Interviewer: A cysteine sits among two arginines and an aspartate on one helix of our target, a nuclear transport factor 2 family protein from Rhodococcus.

The target sequence is MATTEARNFVDTFIDFWAAPSSARLTEILHDDVVLIQPLSRRLDGIRSARCEFDGLWGWIPDLRAEVVRWHGDAEVVFIELRLHANWGGQRIEWPCVDRLLLRDGKAVERHAFFDPLPLVSTLLRHPSVWRSWWRSGGSRPWRYGHTSPNAVTRSVRGTAS

The starting minibinder is MSLLYKILRKKFKQELKEIAKKAKSEDEFMKAYYELTKKYKGVYVSAEEAFAIYDKVKKEQKQ

In silico complex, binder last:
Amino acid sequence: MATTEARNFVDTFIDFWAAPSSARLTEILHDDVVLIQPLSRRLDGIRSARCEFDGLWGWIPDLRAEVVRWHGDAEVVFIELRLHANWGGQRIEWPCVDRLLLRDGKAVERHAFFDPLPLVSTLLRHPSVWRSWWRSGGSRPWRYGHTSPNAVTRSVRGTAS
Amino acid sequence: MSLLYKILRKKFKQELKEIAKKAKSEDEFMKAYYELTKKYKGVYVSAEEAFAIYDKVKKEQKQ
């Protein structure tokens, strides 16, 4: 059964994505939130979330999420999303499911599920996309760990941690 | 990088310092930072840079 708490959360989530900004993240996320998503390391806390999304919107300013359907209660909400953006002149759409664990009407964990392969394929086929990403200067997941690149660690074989 | 861009970026950072002094929380600071990104459209100061400014100011205020 969808509860009032779940509906209220989803309504706030939809409103957030109508005009998204890293400053508005605390409308849906707790300060101690954990973010788990493909192609990125685990992010702990609201500051990491703000930095991550600020970088993403700096790189892809029109990144938006459209809610397709949802199900949940006061403790957990699953939201089926259609993400869309223009990446360096390329129109990209992909489906995603967010599983959000709630505490007092805000998320303490967001686990995003989507197939990363179409996104990786887009990057490999369109150099303008990765040049745009590089120019944004801060959206690379490994920068938070201060990973030192060197000749040995030019590993495209380095997969997600 | 143009001289005008450098001047505007310095002004943006200076306003962030003043906001950090007055902000009572990171949330309050971040909301003001977002408004400054609209004011300084086309001038880039990242959230990471903004938080570095915030942390430095708050450390100095505790001294």

Where does it bind?

Designer: The prediction cannot place it with confidence. All structures and outcomes here are computed rather than measured, with each effect judged by comparing modelled interfaces.

Interviewer: What does F51M do in the binder's third helix?

Designer: It scores below the start. A flexible side chain replaces an aromatic ring, but neither design docks convincingly, so contacts offer no explanation.

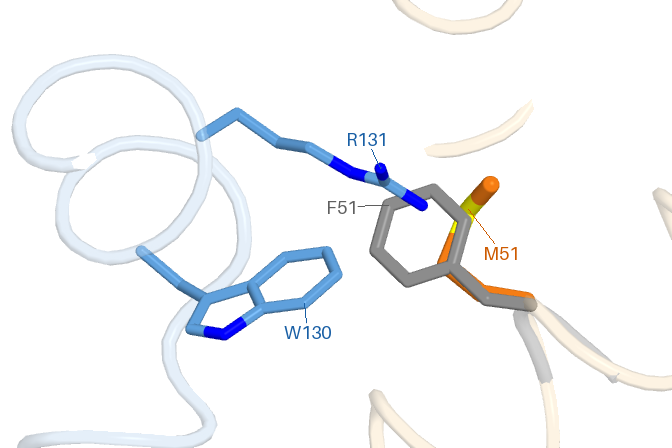
F51M near target W130 and R131, with the old side chain gray, the new one orange and target residues blue. Only one of the repeated predictions is pictured each time, with dashes for its possible hydrogen bonds; the text follows the consensus of the predictions, so the two can differ.

Interviewer: And D27H+M30Q, in the second helix?

Designer: This mutant also falls below the start. It gives up an acid and a hydrophobic side chain, and its placement remains too uncertain to say why that hurts.

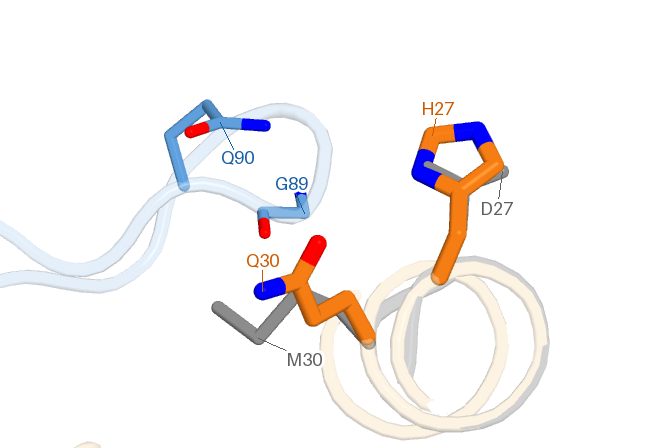
D27H+M30Q near target G89 and Q90.

Interviewer: What about Y34Q, on the same helix?

Designer: It is predicted to stabilize the complex and becomes the current lead. A credible pose appears, with the glutamine hydrogen bonding to target S22. A slimmer polar side chain may fit here more easily than tyrosine.

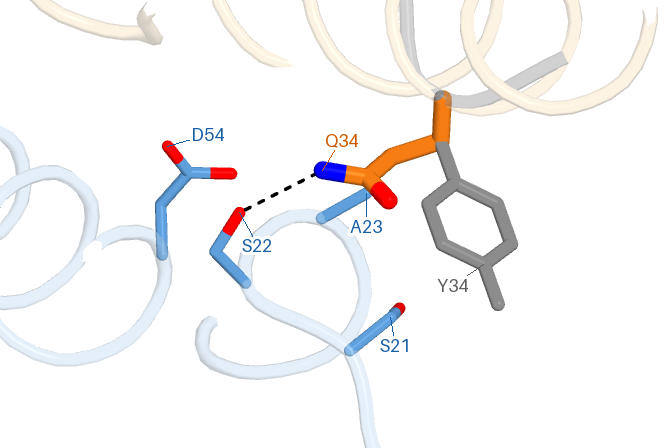
Y34Q with target S21, S22, A23 and D54.

Interviewer: How does D27I+Y44Q compare?

Designer: It scores below the current lead, and the pose becomes uncertain. Binder D27 forms a salt bridge with target R50 that isoleucine cannot make. That is a plausible cause, since binder Y44, in a loop, has no consistent contact in the lead, but the changes come together.

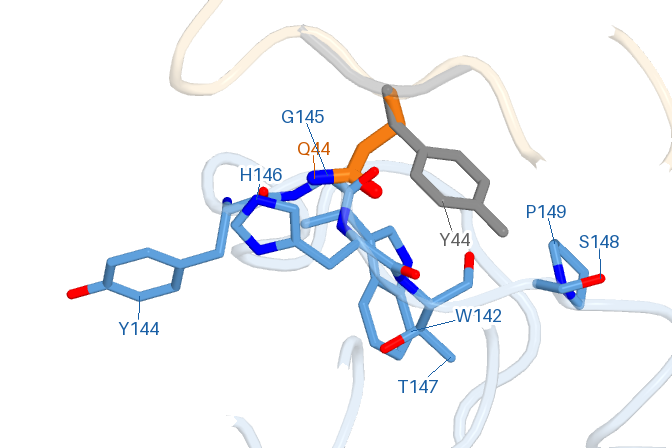
Y44Q overlaid on the earlier pose, near target W142, Y144 and H146.

Interviewer: What happens with F51E?

Designer: The prediction is a greatly destabilized complex. The binder's phenylalanine lies against target R47, R50 and C51, and with glutamate no reliable pose remains. An acid looks attractive beside arginines, but their flat ends and hydrocarbon stems also offer packing surface, which a ring probably uses better.

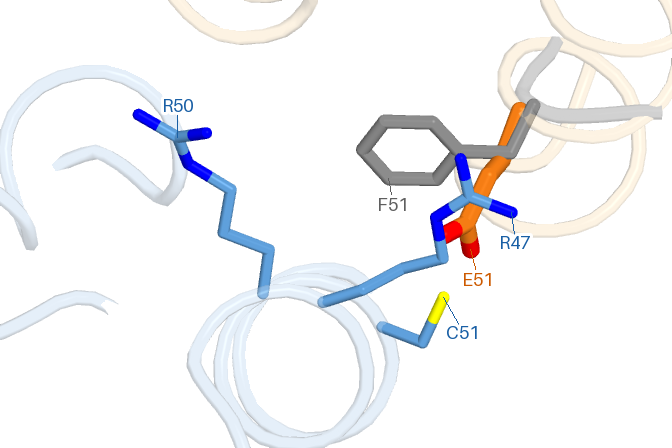
F51E overlaid on the earlier pose, with target R47, R50 and C51.

Interviewer: And Y33H+E48R?

Designer: The pair scores above the current lead and replaces it. Binder residue 33, in the second helix, still only grazes target D54. Residue 48, in the third, still rests on target C51, now with its positive charge near target R140. Neither explains the gain, but the binder moves: its D27, Q34 and Y44 gain hydrogen bonds to target T26, S21 and D54, respectively. Meanwhile, its Q34 lets go of target S22, and its M30 leaves target A23.

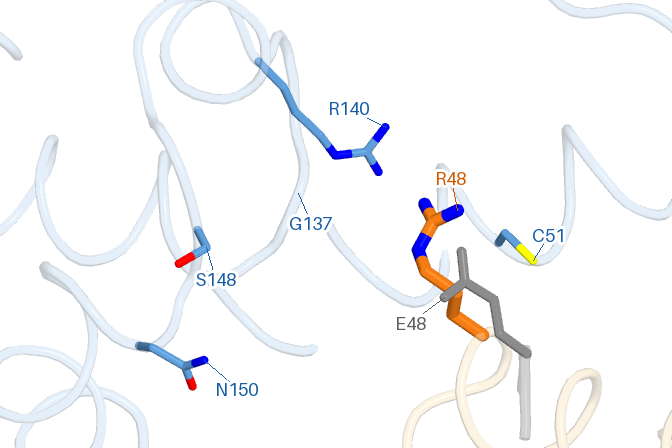
E48R with target C51 and R140.

Interviewer: What does F51Y do?

Designer: It is predicted to stabilize the complex, so we carry it forward. Tyrosine keeps the packing against target R47, R50 and C51 and adds a hydrogen bond to R50, the likely source of the gain. As the pose adjusts, binder Q34 trades its hydrogen bond to target S21 for simple packing.

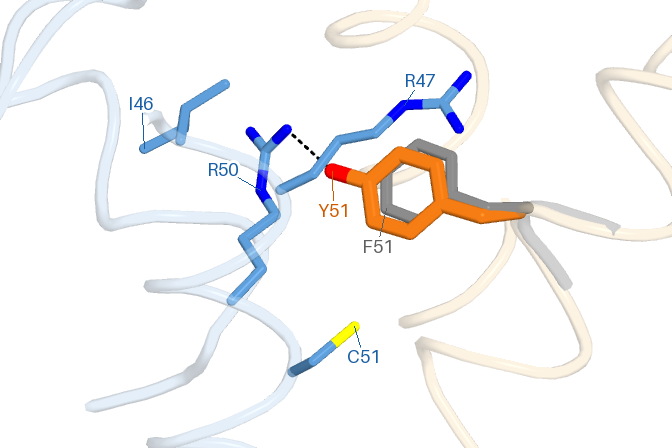
F51Y with target I46, R47, R50 and C51.

Interviewer: How about M1T+Q34L?

Designer: It scores about level with the current lead, which stays. The binder's first residue makes no lasting contact either way. Leucine lies against target S21 and A23 as glutamine does, suggesting the amide adds little in this pose.

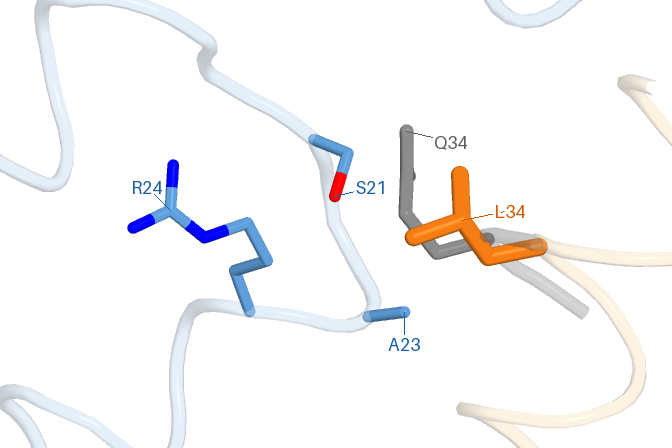
Q34L with target S21, A23 and R24.

Interviewer: And G42E+Y51G?

Designer: That mutant scores far below the current lead, with no dependable pose. Glycine removes the ring's packing and its hydrogen bond to target R50, and also tends to weaken helices. Binder G42 has no regular target contact, though replacing a loop glycine could contribute too.

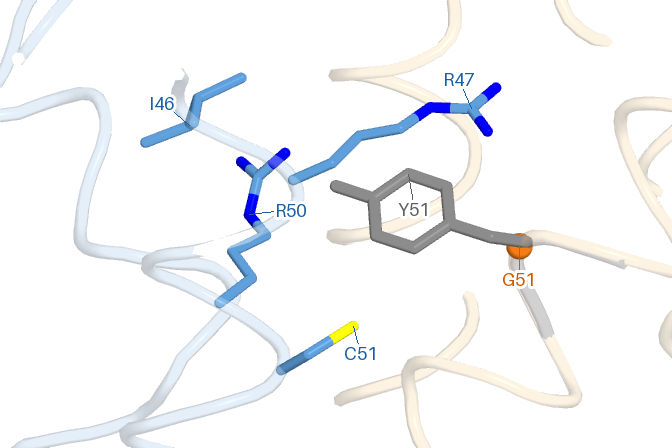
Y51G overlaid on the earlier pose, with target I46, R47, R50 and C51.

Interviewer: What about R48Y+D55F, both in the third helix?

Designer: Together they are predicted to destabilize the complex severely. The new tyrosine keeps the contact with target C51, but binder D55's salt bridge to target R47 gives way to mere packing. I suspect the lost charge pair, although neither change is isolated.

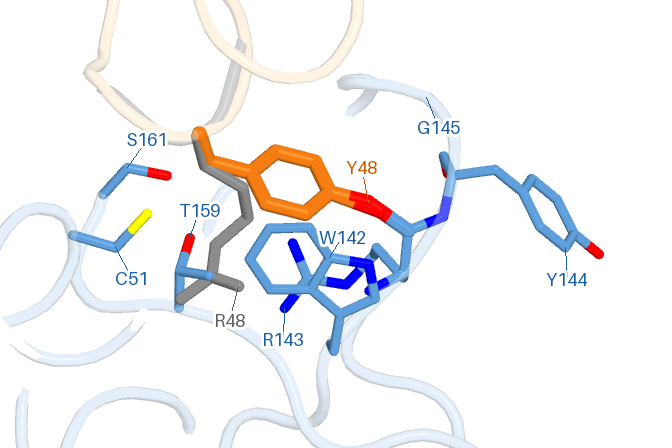
R48Y with target C51, W142 and Y144.

Interviewer: How does D27Q fare?

Designer: Far below the current lead. Glutamine still touches target T26 but loses both the hydrogen bond to it and the salt bridge to target R50. A short, charged side chain seems to serve both partners in a way a longer, neutral one cannot.

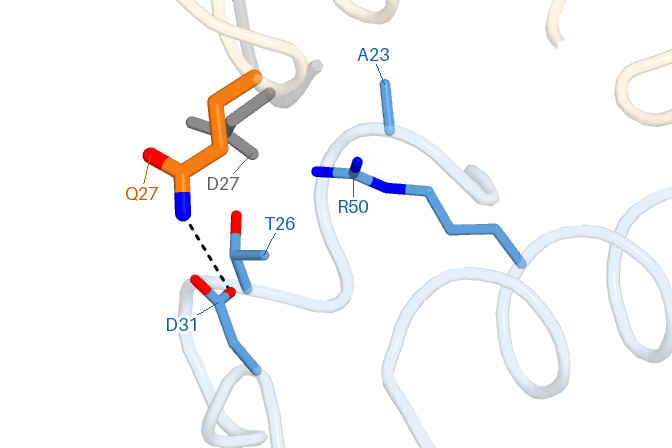
D27Q with target A23, T26, D31 and R50.

Interviewer: And next door, E26Y?

Designer: A large predicted destabilization follows. Binder E26, in the second helix, forms a salt bridge with target R47, and with tyrosine the docking becomes uncertain. This position apparently needs the charge, or cannot house the ring.

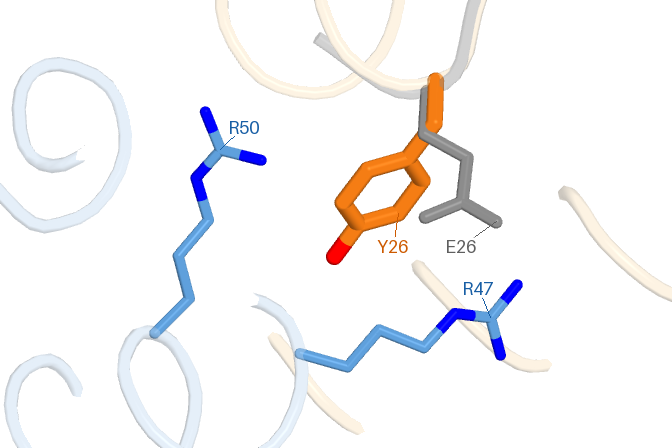
E26Y overlaid on the earlier pose, with target R47 and R50.

Interviewer: What does A47S do in the third helix?

Designer: It scores far below the current lead. Serine keeps alanine's packing on target C51 and D54 and its backbone hydrogen bond to D54, and even adds another hydrogen bond there. The pose shifts, and binder E26 gains packing on target R47. These contacts don't explain the drop; perhaps a hydroxyl is costly to bury here.

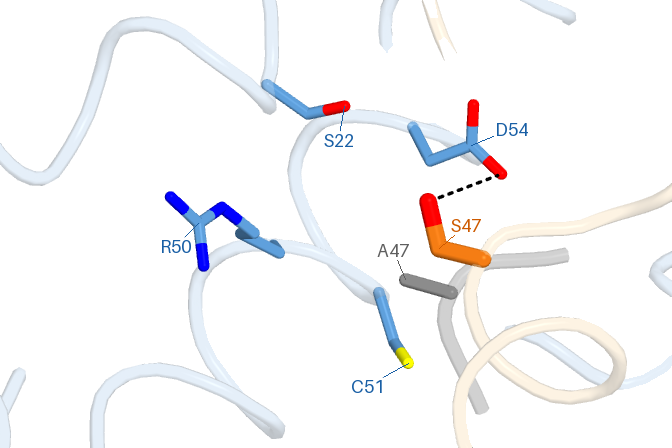
A47S with target S22, R50, C51 and D54.

Interviewer: What about M30Q by itself?

Designer: It is predicted to destabilize the complex. Both side chains lie against target R50, though the pose moves. Methionine's hydrophobic character may suit the arginine's stem better than an amide does.

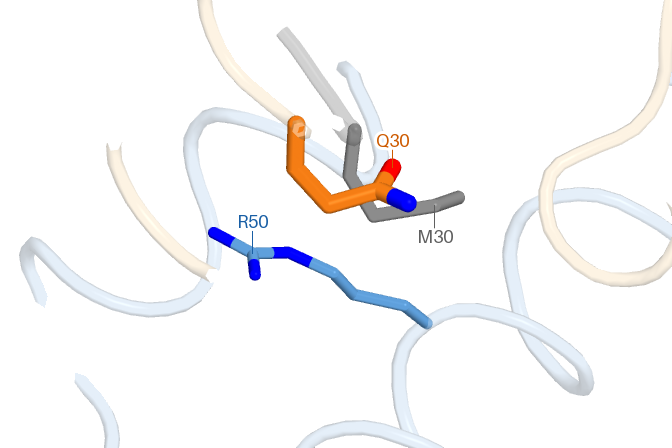
M30Q with target R50.

Interviewer: And V43I, in the binder's loop?

Designer: The predicted stability is essentially unchanged, so valine stays. Neither residue holds a contact with the target, leaving the extra carbon little to do.

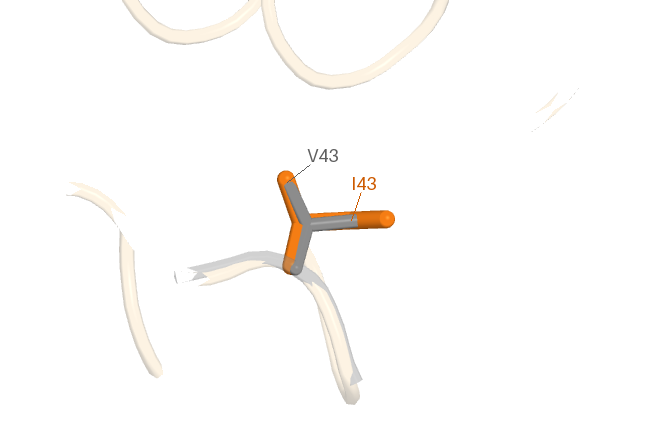
V43I, with no target residue close enough to draw.

Interviewer: What happens with H33R+Q34D?

Designer: This mutant scores above the current lead and takes over. Where histidine has no stable partner, arginine reaches target D54 to form a salt bridge. Aspartate swaps glutamine's packing on target S21 and A23 for a hydrogen bond to S21, and binder M30 regains target A23 as the pose shifts. Either change, or both, could be responsible.

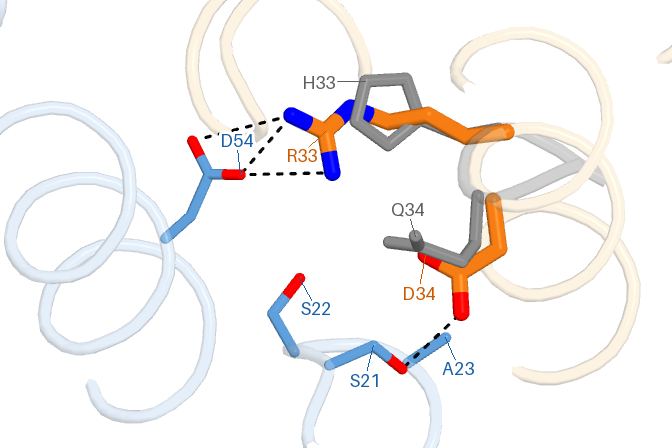
H33R+Q34D with target S21, S22, A23 and D54.

Interviewer: And K41P?

Designer: It scores about the same, and the current lead stands. Proline restricts the backbone, but this binder loop position engages the target with neither side chain.

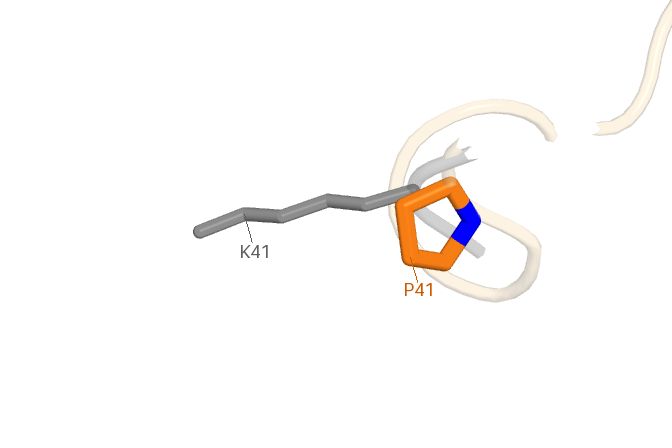
K41P, with no target residue close enough to draw.

Interviewer: Which design comes out best overall?

Designer: The one carrying Y33R+Y34D+E48R+F51Y relative to the start. It scores far above the starting design, with a confidently predicted interface.

Its sequence is MSLLYKILRKKFKQELKEIAKKAKSEDEFMKARDELTKKYKGVYVSAREAYAIYDKVKKEQKQ

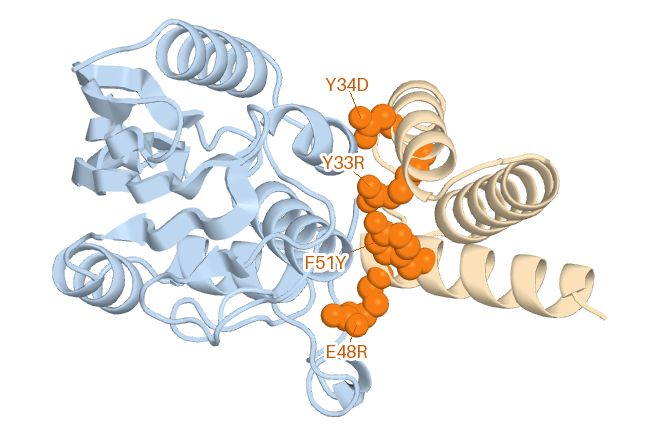
The final complex, with the target pale blue, the binder pale orange and side chains that differ from the start as orange spheres.

Interviewer: So what does this target want from a binder?

Designer: The predictions favor acids around its arginines: binder E26 and D55 for target R47, and binder D27 for target R50 and T26. They favor an aromatic ring at binder position 51, with tyrosine the best tried, lying across both arginines and target C51. Methionine suits binder position 30, against target A23 and R50, and alanine suits position 47, against target C51 and D54.

The best design also meets target D54 with binder R33 and Y44, target S21 with binder D34, and target C51 with binder R48, although none of these is tested alone. Binder loop positions 41 and 43 seem to matter little.

The predictions argue against neutralizing the arginine-facing acids, removing the ring at binder position 51, or making binder positions 30 and 47 more polar, even when that adds a hydrogen bond.